# Helices Against TsaE: A Walk Across One Interface

The target was TsaE from Paucidesulfovibrio, the tRNA threonylcarbamoyladenosine biosynthesis protein, and the binder was an 88-residue minibinder.

Target sequence: MPLRLELNDHAATLHLGQSLASVFSRRSRPPALLLTGGLGAGKTTLIRALVESLPGAAQAEVTSPSFNIVNLYPTTPPVAHFDLYRLAQGCLDDDIFELLDSEENWCVVEWAERLHPEDVPTGAVRIEMEASETGRTARIQAMVSSDEEAIRVLLQDYEG

Starting binder sequence: MSEEQREELESILEMMSIVFMALNREYFAELAKNFPDEESFKRAMREAFQKEIEKILEFAEGYDDEEYEKLRKALMDLLRAMKRAARQ

This is the structural model for those sequences.
């Protein structure tokens, strides 16, 4: 069952980003985070909170990659931040595909709904974000169930 | 092999099945005509591939960390090659 979260204010979105970093940043192979949702859903805010939680964050300026398609942040682990908004129906350039498929960076992907199923990284965590009248909502579903459980446990501790 | 390693390996093998279908798109498009809808076809393919995946998982069940990592890396290398082929 996917996790469903109400993010009632800006601080809740920051907390989610920090929690994801806490769960995954020390893994040998952190799962790619695939963010979906429209403009204003909080995707870049969440990513900024995640990256700013990592060692090396002082050298990172987190913004949406936009025309560059990918920004690399020299954190520990290194982060590759993709923005696929301009991607035409899953057509990745070879260079972008190689970065996404590489195990060298923690991949965090905005507009991941643009990916063809065959281009999706293995073991990814999907995060669907939507703006709402009172804030935002997030639905989190991991391909690997132990990853989803790790997120659930961490978030329950913060709510309790 | 730990439960986390098993889940990771299963995820790789599931992605290989997706890419395998993409590499054989015309064959699977023709096969899909024997099903009432897209959802029933996808379900049948998932079940068929899952049976084969479970055989591989059972084969690797007793692997230690070193044997697991060798297998994982070999499968990832193969998956990357398959993904590149599907792009061409």
């Amino acid at each position: 069952m996917p996790l469903r979260l109400e993010l009632n204010d800006h601080a809740a979105t920051l907390h989610l980003g920090q929690s994801l970093a806490s769960v995954f940043s020390r893994r040998s192979r952190p799962p790619a985070l695939l963010l979906t949702g429209g403009l204003g859903a909080g995707k870049t805010t969440l990513i900024r909170a995640l990256v700013e939680s990592l060692p090396g964050a002082a050298q990172a300026e987190v913004t949406s990659p936009s025309f560059n398609i990918v920004n690399l942040y020299p954190t520990t682990p290194p982060v590759a931040h993709f923005d696929l908004y301009r991607l035409a129906q899953g057509c990745l350039d070879d260079d972008i595909f190689e970065l996404l498929d590489s195990e060298e960076n923690w991949c965090v992907v905005e507009w991941a709904e643009r990916l063809h199923p065959e281009d999706v990284p293995t073991g990814a965590v999907r995060i669907e974000m939507e703006a709402s009248e009172t804030g935002r909502t997030a639905r989190i579903q991991a391909m690997v169930s132990s990853d989803e459980e790790a997120i659930r446990v961490l978030l329950q501790d913060y709510e309790g | 092999m730990s439960e986390e390693q098993r889940e990771e390996l299963e995820s790789i093998l599931e992605m290989m099945s997706i890419v395998f279908m993409a590499l054989n798109r015309e064959y699977f498009a023709e096969l899909a005509k024997n099903f009432p809808d897209e959802e029933s076809f996808k379900r049948a393919m998932r079940e068929a591939f899952q049976k084969e995946i479970e055989k591989i998982l059972e084969f690797a069940e007793g692997y230690d960390d070193e044997e697991y990592e060798k297998l994982r890396k070999a499968l990832m290398d193969l998956l990357r090659a398959m993904k590149r082929a599907a792009r061409q």

Every structure and every binding outcome in this talk was computed, and none was measured.

## The middle of helix 1

Trial 1 was a single substitution, M15F. In the starting design, M15 sat on the binder's helix 1 and packed against the target's E118, V120 and T122. The way I see it, M15F was a predicted loss for binding, and a large one, so the starting design stayed the incumbent. The model gave no trustworthy placement for F15, so there were no new contacts to read. Phenylalanine is bulkier than methionine and may have fitted poorly there.

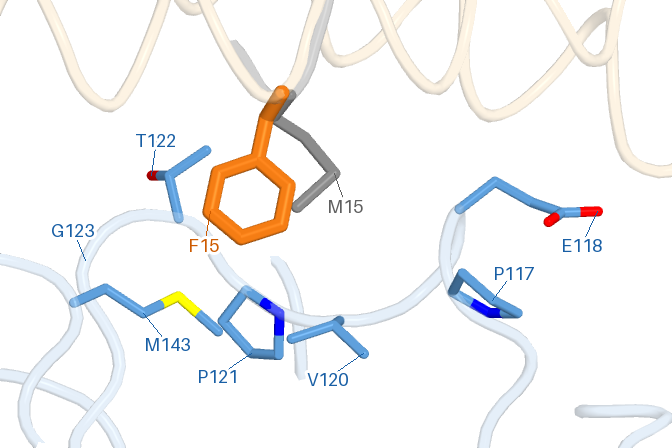
Close-up of M15F, with the old side chain in gray, the new one in orange and target residues including E118, V120 and T122 in blue. Dashes in these pictures mark polar contacts in a single prediction; the text counts only contacts that most of the models share.

## Helix 4, and across to helix 1

Trial 2 paired R72A with R80K, both on the binder's helix 4. R72 lay against the target's R29, despite the matching charge, and formed a salt bridge with E103. R80 packed on D101 and E103, formed salt bridges with both, and hydrogen-bonded to the backbone of D101. Re: R72A/R80K on this binder, it was predicted to bind the target far more loosely, and the incumbent stood. Neither new side chain could be placed reliably. Alanine removed a positive charge facing E103, which may have contributed, but the pair can't be separated.

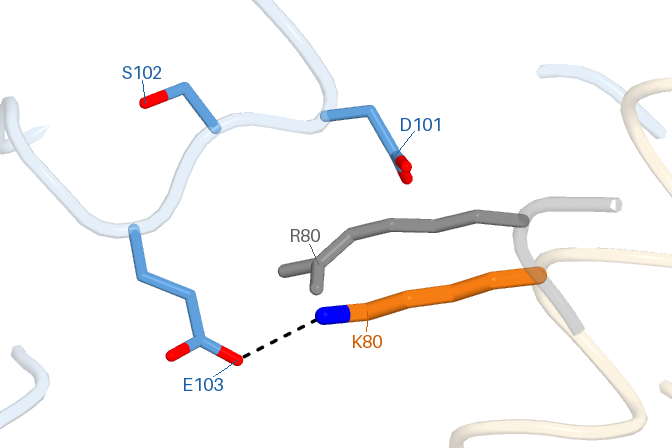
Close-up of R80K beside the target's D101, S102 and E103.

Trial 3 joined the two helices with E7Y/E69Y. On helix 1, E7 packed on the target's V144 and hydrogen-bonded with S145 and S146. On helix 4, E69 formed a salt bridge with R29. Predicted binding after E7Y/E69Y was much weaker, and the incumbent was kept. No dependable pose came back for either tyrosine. Both substitutions swapped a negative charge for a bulky aromatic ring, and at position 69 that probably cost the pairing with R29.

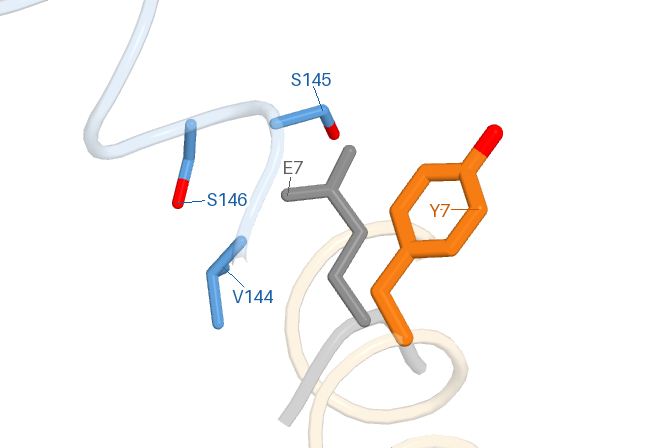
Close-up of E7Y near the target's V144, S145 and S146.

Trial 4 was L79V/R80D, neighbors on helix 4. L79 only grazed the target's T122, while R80 held D101 and E103 as before. When L79V/R80D was modeled, the complex with the target was strongly destabilized, by prediction, and the incumbent held. The new contacts could not be read with confidence. A likely reason is charge: D80 would have put a negative side chain near two negative target residues.

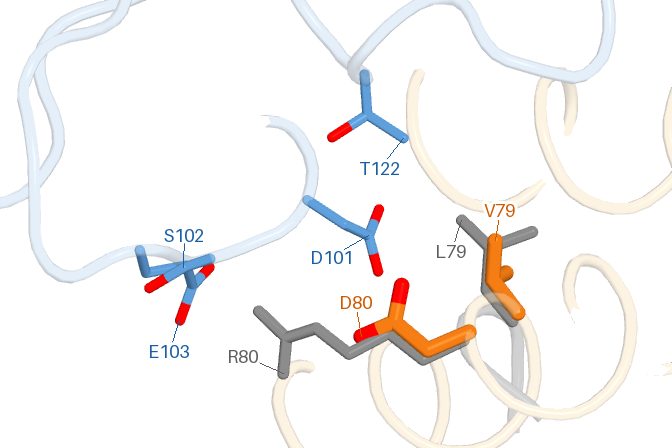
Close-up of R80D and L79V, laid onto the earlier design's pose, with the target's D101, S102, E103 and T122.

Trial 5 combined R80K with R87N. R80 had the same acidic partners, and R87, farther along helix 4, packed on the target's F97, formed a salt bridge with D94 and hydrogen-bonded to the backbone of L92. The way I see it, R80K/R87N was a predicted loss for binding, a plain one this time, and the incumbent remained. Again the model offered no reliable contacts. Asparagine is shorter and uncharged, so it could not have replaced the salt bridge to D94, though lysine's share is unknown.

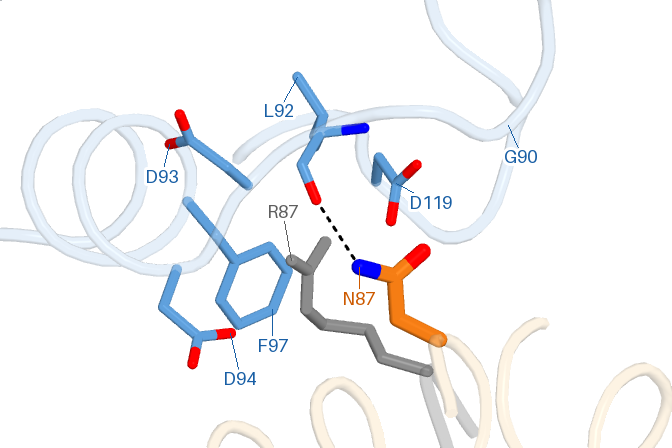
Close-up of R87N near target residues including L92, D94 and F97.

Trial 6 brought together E3K, near the start of helix 1, and K83R on helix 4. E3 had no steady contact with the target. K83 packed on F97, formed a salt bridge with D101 and hydrogen-bonded to the backbone of V120. Re: E3K/K83R on this binder, it was predicted to bind the target more tightly, and it became the incumbent. K3 made only light contact with S145. R83 kept all of K83's contacts and added a hydrogen bond to the backbone of E118. Nearby, E4 now packed on S146 and E7 on S145, while E7 lost its hydrogen bonds to S146. Arginine can form more hydrogen bonds than lysine, which may have helped, but the pair shared the result.

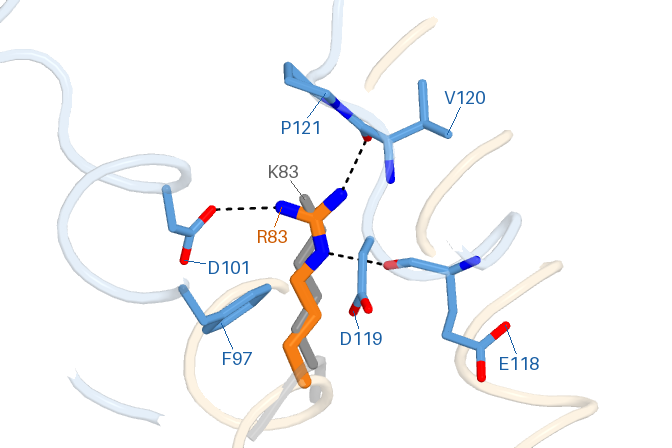
Close-up of K83R beside target residues including F97, D101, E118 and V120.

Trial 7 was V19R, alone, on helix 1. V19 packed on the target's E118. Predicted binding after V19R was weaker, so the incumbent stayed. On paper, R19 looked well connected: it still packed on E118, hydrogen-bonded to that residue's backbone and formed a salt bridge with D101. But the binder's R83 gave up its own salt bridge with D101, along with its backbone hydrogen bonds, and paired with D119 instead. The two arginines probably competed for the same acidic residue.

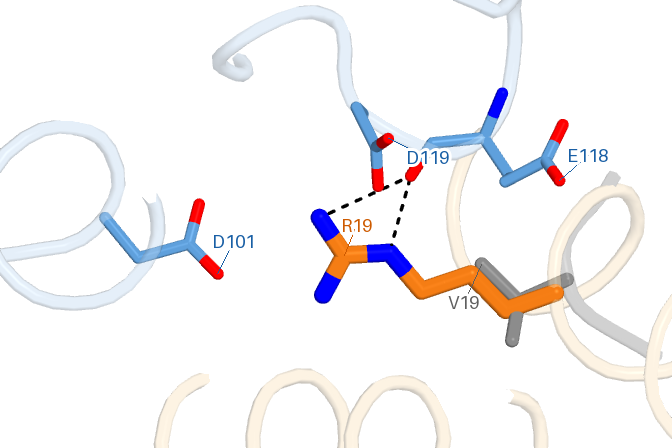
Close-up of V19R near the target's D101, E118 and D119.

## Position 15 once more

Trial 8 returned to helix 1 with M15Q, alone. M15 was still packing on the target's E118, V120 and T122. When M15Q was modeled, the complex with the target was strongly stabilized, by prediction, and M15Q was carried forward. Q15 still packed on T122, and its side chain now hydrogen-bonded to the backbone of P117 and E118. The likely reason is polarity: an amide can satisfy backbone groups that methionine cannot.

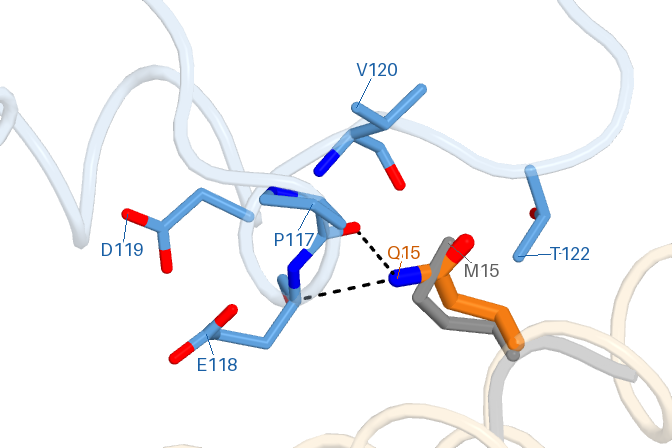
Close-up of M15Q beside target residues including P117, E118, V120 and T122.

Trial 9 tried Q15L with R80K. Q15 had those two backbone hydrogen bonds, and R80 was now packing on D101 and E103, hydrogen-bonding to D101's backbone and pairing with E103. The way I see it, Q15L/R80K was a predicted loss for binding, and a large one, so the incumbent held. L15 packed on E118 and T122 but made no hydrogen bonds. K80 kept only its packing on D101. Leucine's lack of polarity fits the first loss, though both substitutions may have mattered.

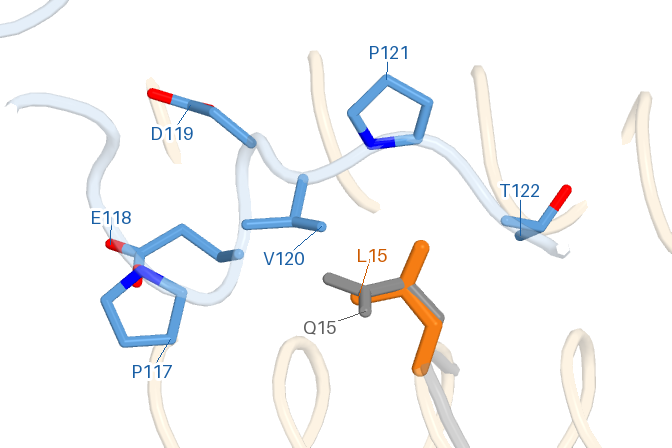
Close-up of Q15L near target residues including P117, E118 and T122.

## Around T122, R29 and G123

Trial 10 was A22S/L79I. A22, near the end of helix 1, lightly touched the target's E118, and L79 on helix 4 lightly touched T122. Re: A22S/L79I on this binder, it was predicted to bind the target more loosely, and the incumbent stood. Yet S22 packed on E118 and hydrogen-bonded with it, I79 touched T122 much as leucine had, and Q15 gained a hydrogen bond to the backbone of V120. The contacts don't explain this result.

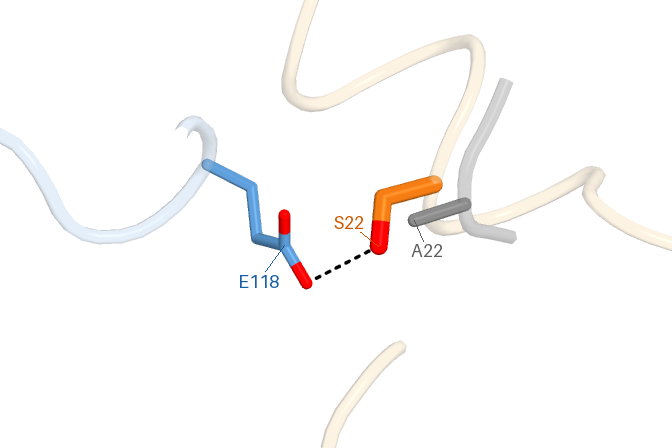
Close-up of A22S beside the target's E118.

Trial 11 put R80K/R87N onto the newer incumbent. R80 still served D101 and E103, and R87 still served L92, D94 and F97. Predicted binding after R80K/R87N was far weaker, and nothing changed hands. K80 kept its hold on D101 but lost E103. N87 dropped all three of R87's partners for a hydrogen bond with D119. The missing positive charge at 87 probably hurt, with lysine's part unresolved.

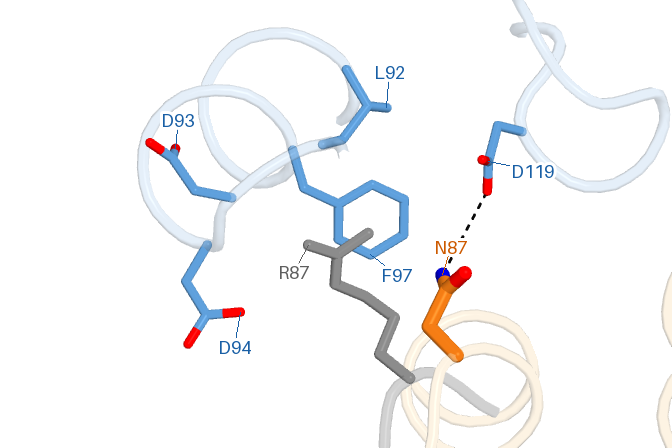
Close-up of R87N near target residues including D94, F97 and D119.

Trial 12 paired K3N on helix 1 with R72A on helix 4. K3 made light contact with the target's S145, and R72 bridged R29 and E103. When K3N/R72A was modeled, the complex with the target was destabilized, by prediction, and the incumbent stayed. N3 touched S145 as lightly as before, but A72 had no steady contact. The binder's E8 also lost its salt bridge with R29, while R80 gained one with D101. Losing R72's charge is the likelier cause, though not an isolated one.

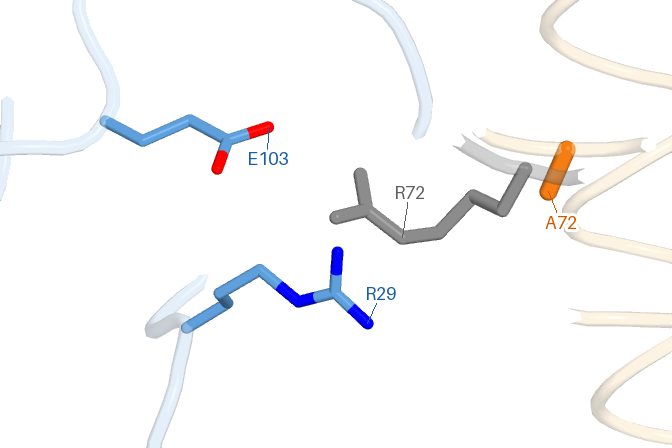
Close-up of R72A beside the target's R29 and E103.

Trial 13 was Q15I/E69D. Q15 hydrogen-bonded to the backbone of P117 and E118, and E69 paired with R29. The way I see it, Q15I/E69D was a predicted loss for binding, so the incumbent remained. I15 packed only on T122, and D69 reached nothing steadily. Isoleucine can't form side-chain hydrogen bonds, and aspartate is shorter than glutamate; either could have contributed.

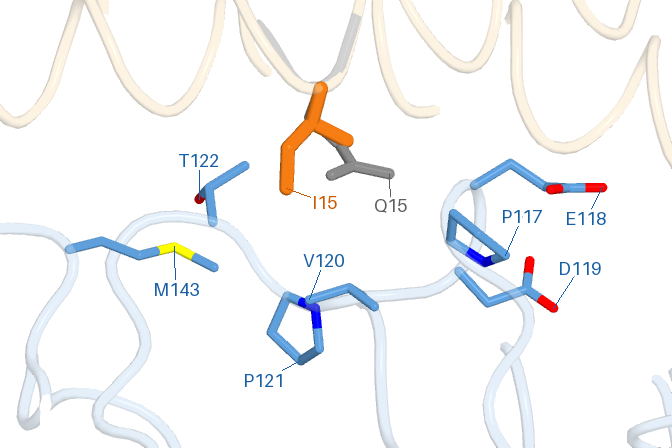
Close-up of Q15I near target residues including P117, E118 and T122.

Trial 14 combined S11E on helix 1 with R84I on helix 4. S11 hydrogen-bonded to the backbone of the target's G123, and R84 formed a salt bridge with E98. Re: S11E/R84I on this binder, it was predicted to bind the target far more loosely, and the incumbent held. E11 kept the bond to G123 and added packing on G123 and M143. I84 packed on F97 but lost E98, and R80 shifted its salt bridge from E103 to D101. The lost charge at 84 is a plausible reason, not a proven one.

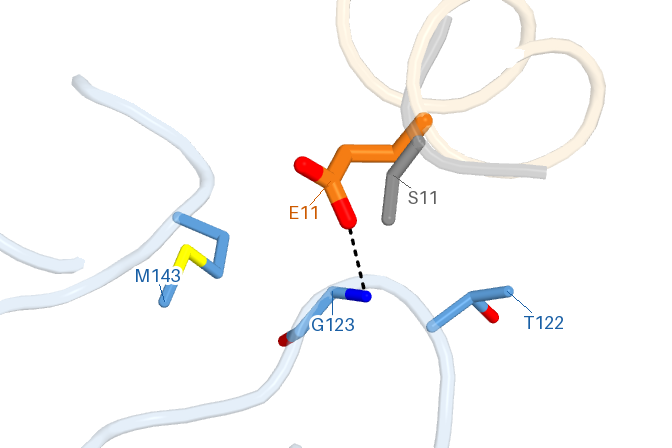
Close-up of S11E beside the target's T122, G123 and M143.

## The acidic patch, from D147 to D101

Trial 15 was E4R/R80H. On helix 1, E4 sat close to the target's D147, negative facing negative. On helix 4, R80 held D101 and E103. Predicted binding after E4R/R80H was stronger, and the pair was carried forward. R4 packed on S146 and formed a salt bridge with D147, although it also sat near the positive R27. H80 let go of E103 but packed on F97 and D101 and hydrogen-bonded with E98 and D101. Turning a repulsion into an attraction at position 4 probably helped; how much the histidine added is unclear.

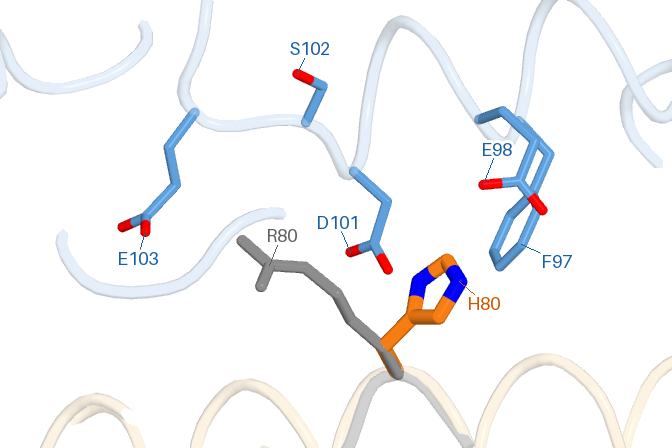
Close-up of R80H near target residues including F97, E98, D101 and E103.

Trial 16 was H80Y, alone. H80 packed on F97 and D101 and hydrogen-bonded with E98 and D101. When H80Y was modeled, the complex with the target was destabilized, by prediction, and the incumbent stood. Y80 packed on F97, E98 and D101 and kept its hydrogen bond with E98, but lost the one with D101. That loss may be the reason, even though the binder's R84 gained a salt bridge with D94.

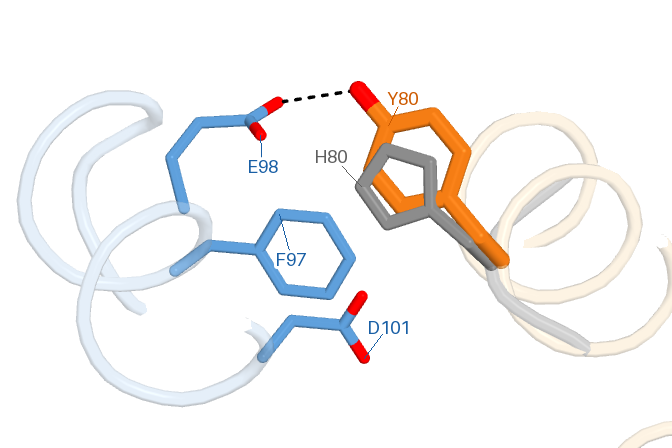
Close-up of H80Y beside the target's F97, E98 and D101.

## The design that remained

The overall best was the design from trial 15, carrying E3K, E4R, M15Q, R80H and K83R. It was predicted to bind far more strongly than the starting design.

Final binder sequence: MSKRQREELESILEQMSIVFMALNREYFAELAKNFPDEESFKRAMREAFQKEIEKILEFAEGYDDEEYEKLRKALMDLLHAMRRAARQ

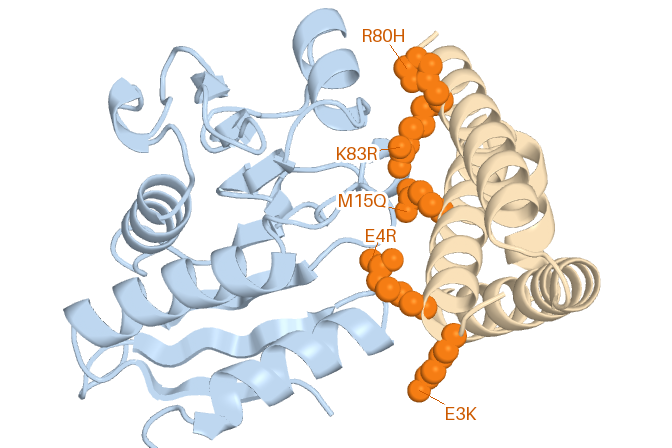
The whole final complex, with the target in pale blue, the binder in pale orange and the side chains that differ from the start as orange spheres.

## What this target wants from a binder

The predictions favored a polar side chain at position 15, where glutamine could reach the backbone of P117 and E118. Phenylalanine lost on its own; leucine and isoleucine lost in company.

Along helix 4, they favored positive charge facing the target's acids: arginine at 72, 83, 84 and 87. The evidence is softer than it sounds, because each of those positions changed only alongside another. At 80, histidine came in with a winning pair and then beat tyrosine directly. Lysine appeared there only in losing pairs, as did aspartate.

On helix 1, positive charge suited position 4, near D147, but not position 19, where arginine lost alone and a small apolar valine served better. Glutamates at 7 and 69 were worth keeping, the first for the serines at 145 and 146, the second for R29, though both were tested only in pairs.

What to avoid, then, is greasy or bulky replacements at 15, lost charge on helix 4, and a new arginine that competes with one already in place. And don't simply count contacts: A22S/L79I gained some and was still predicted to bind more weakly.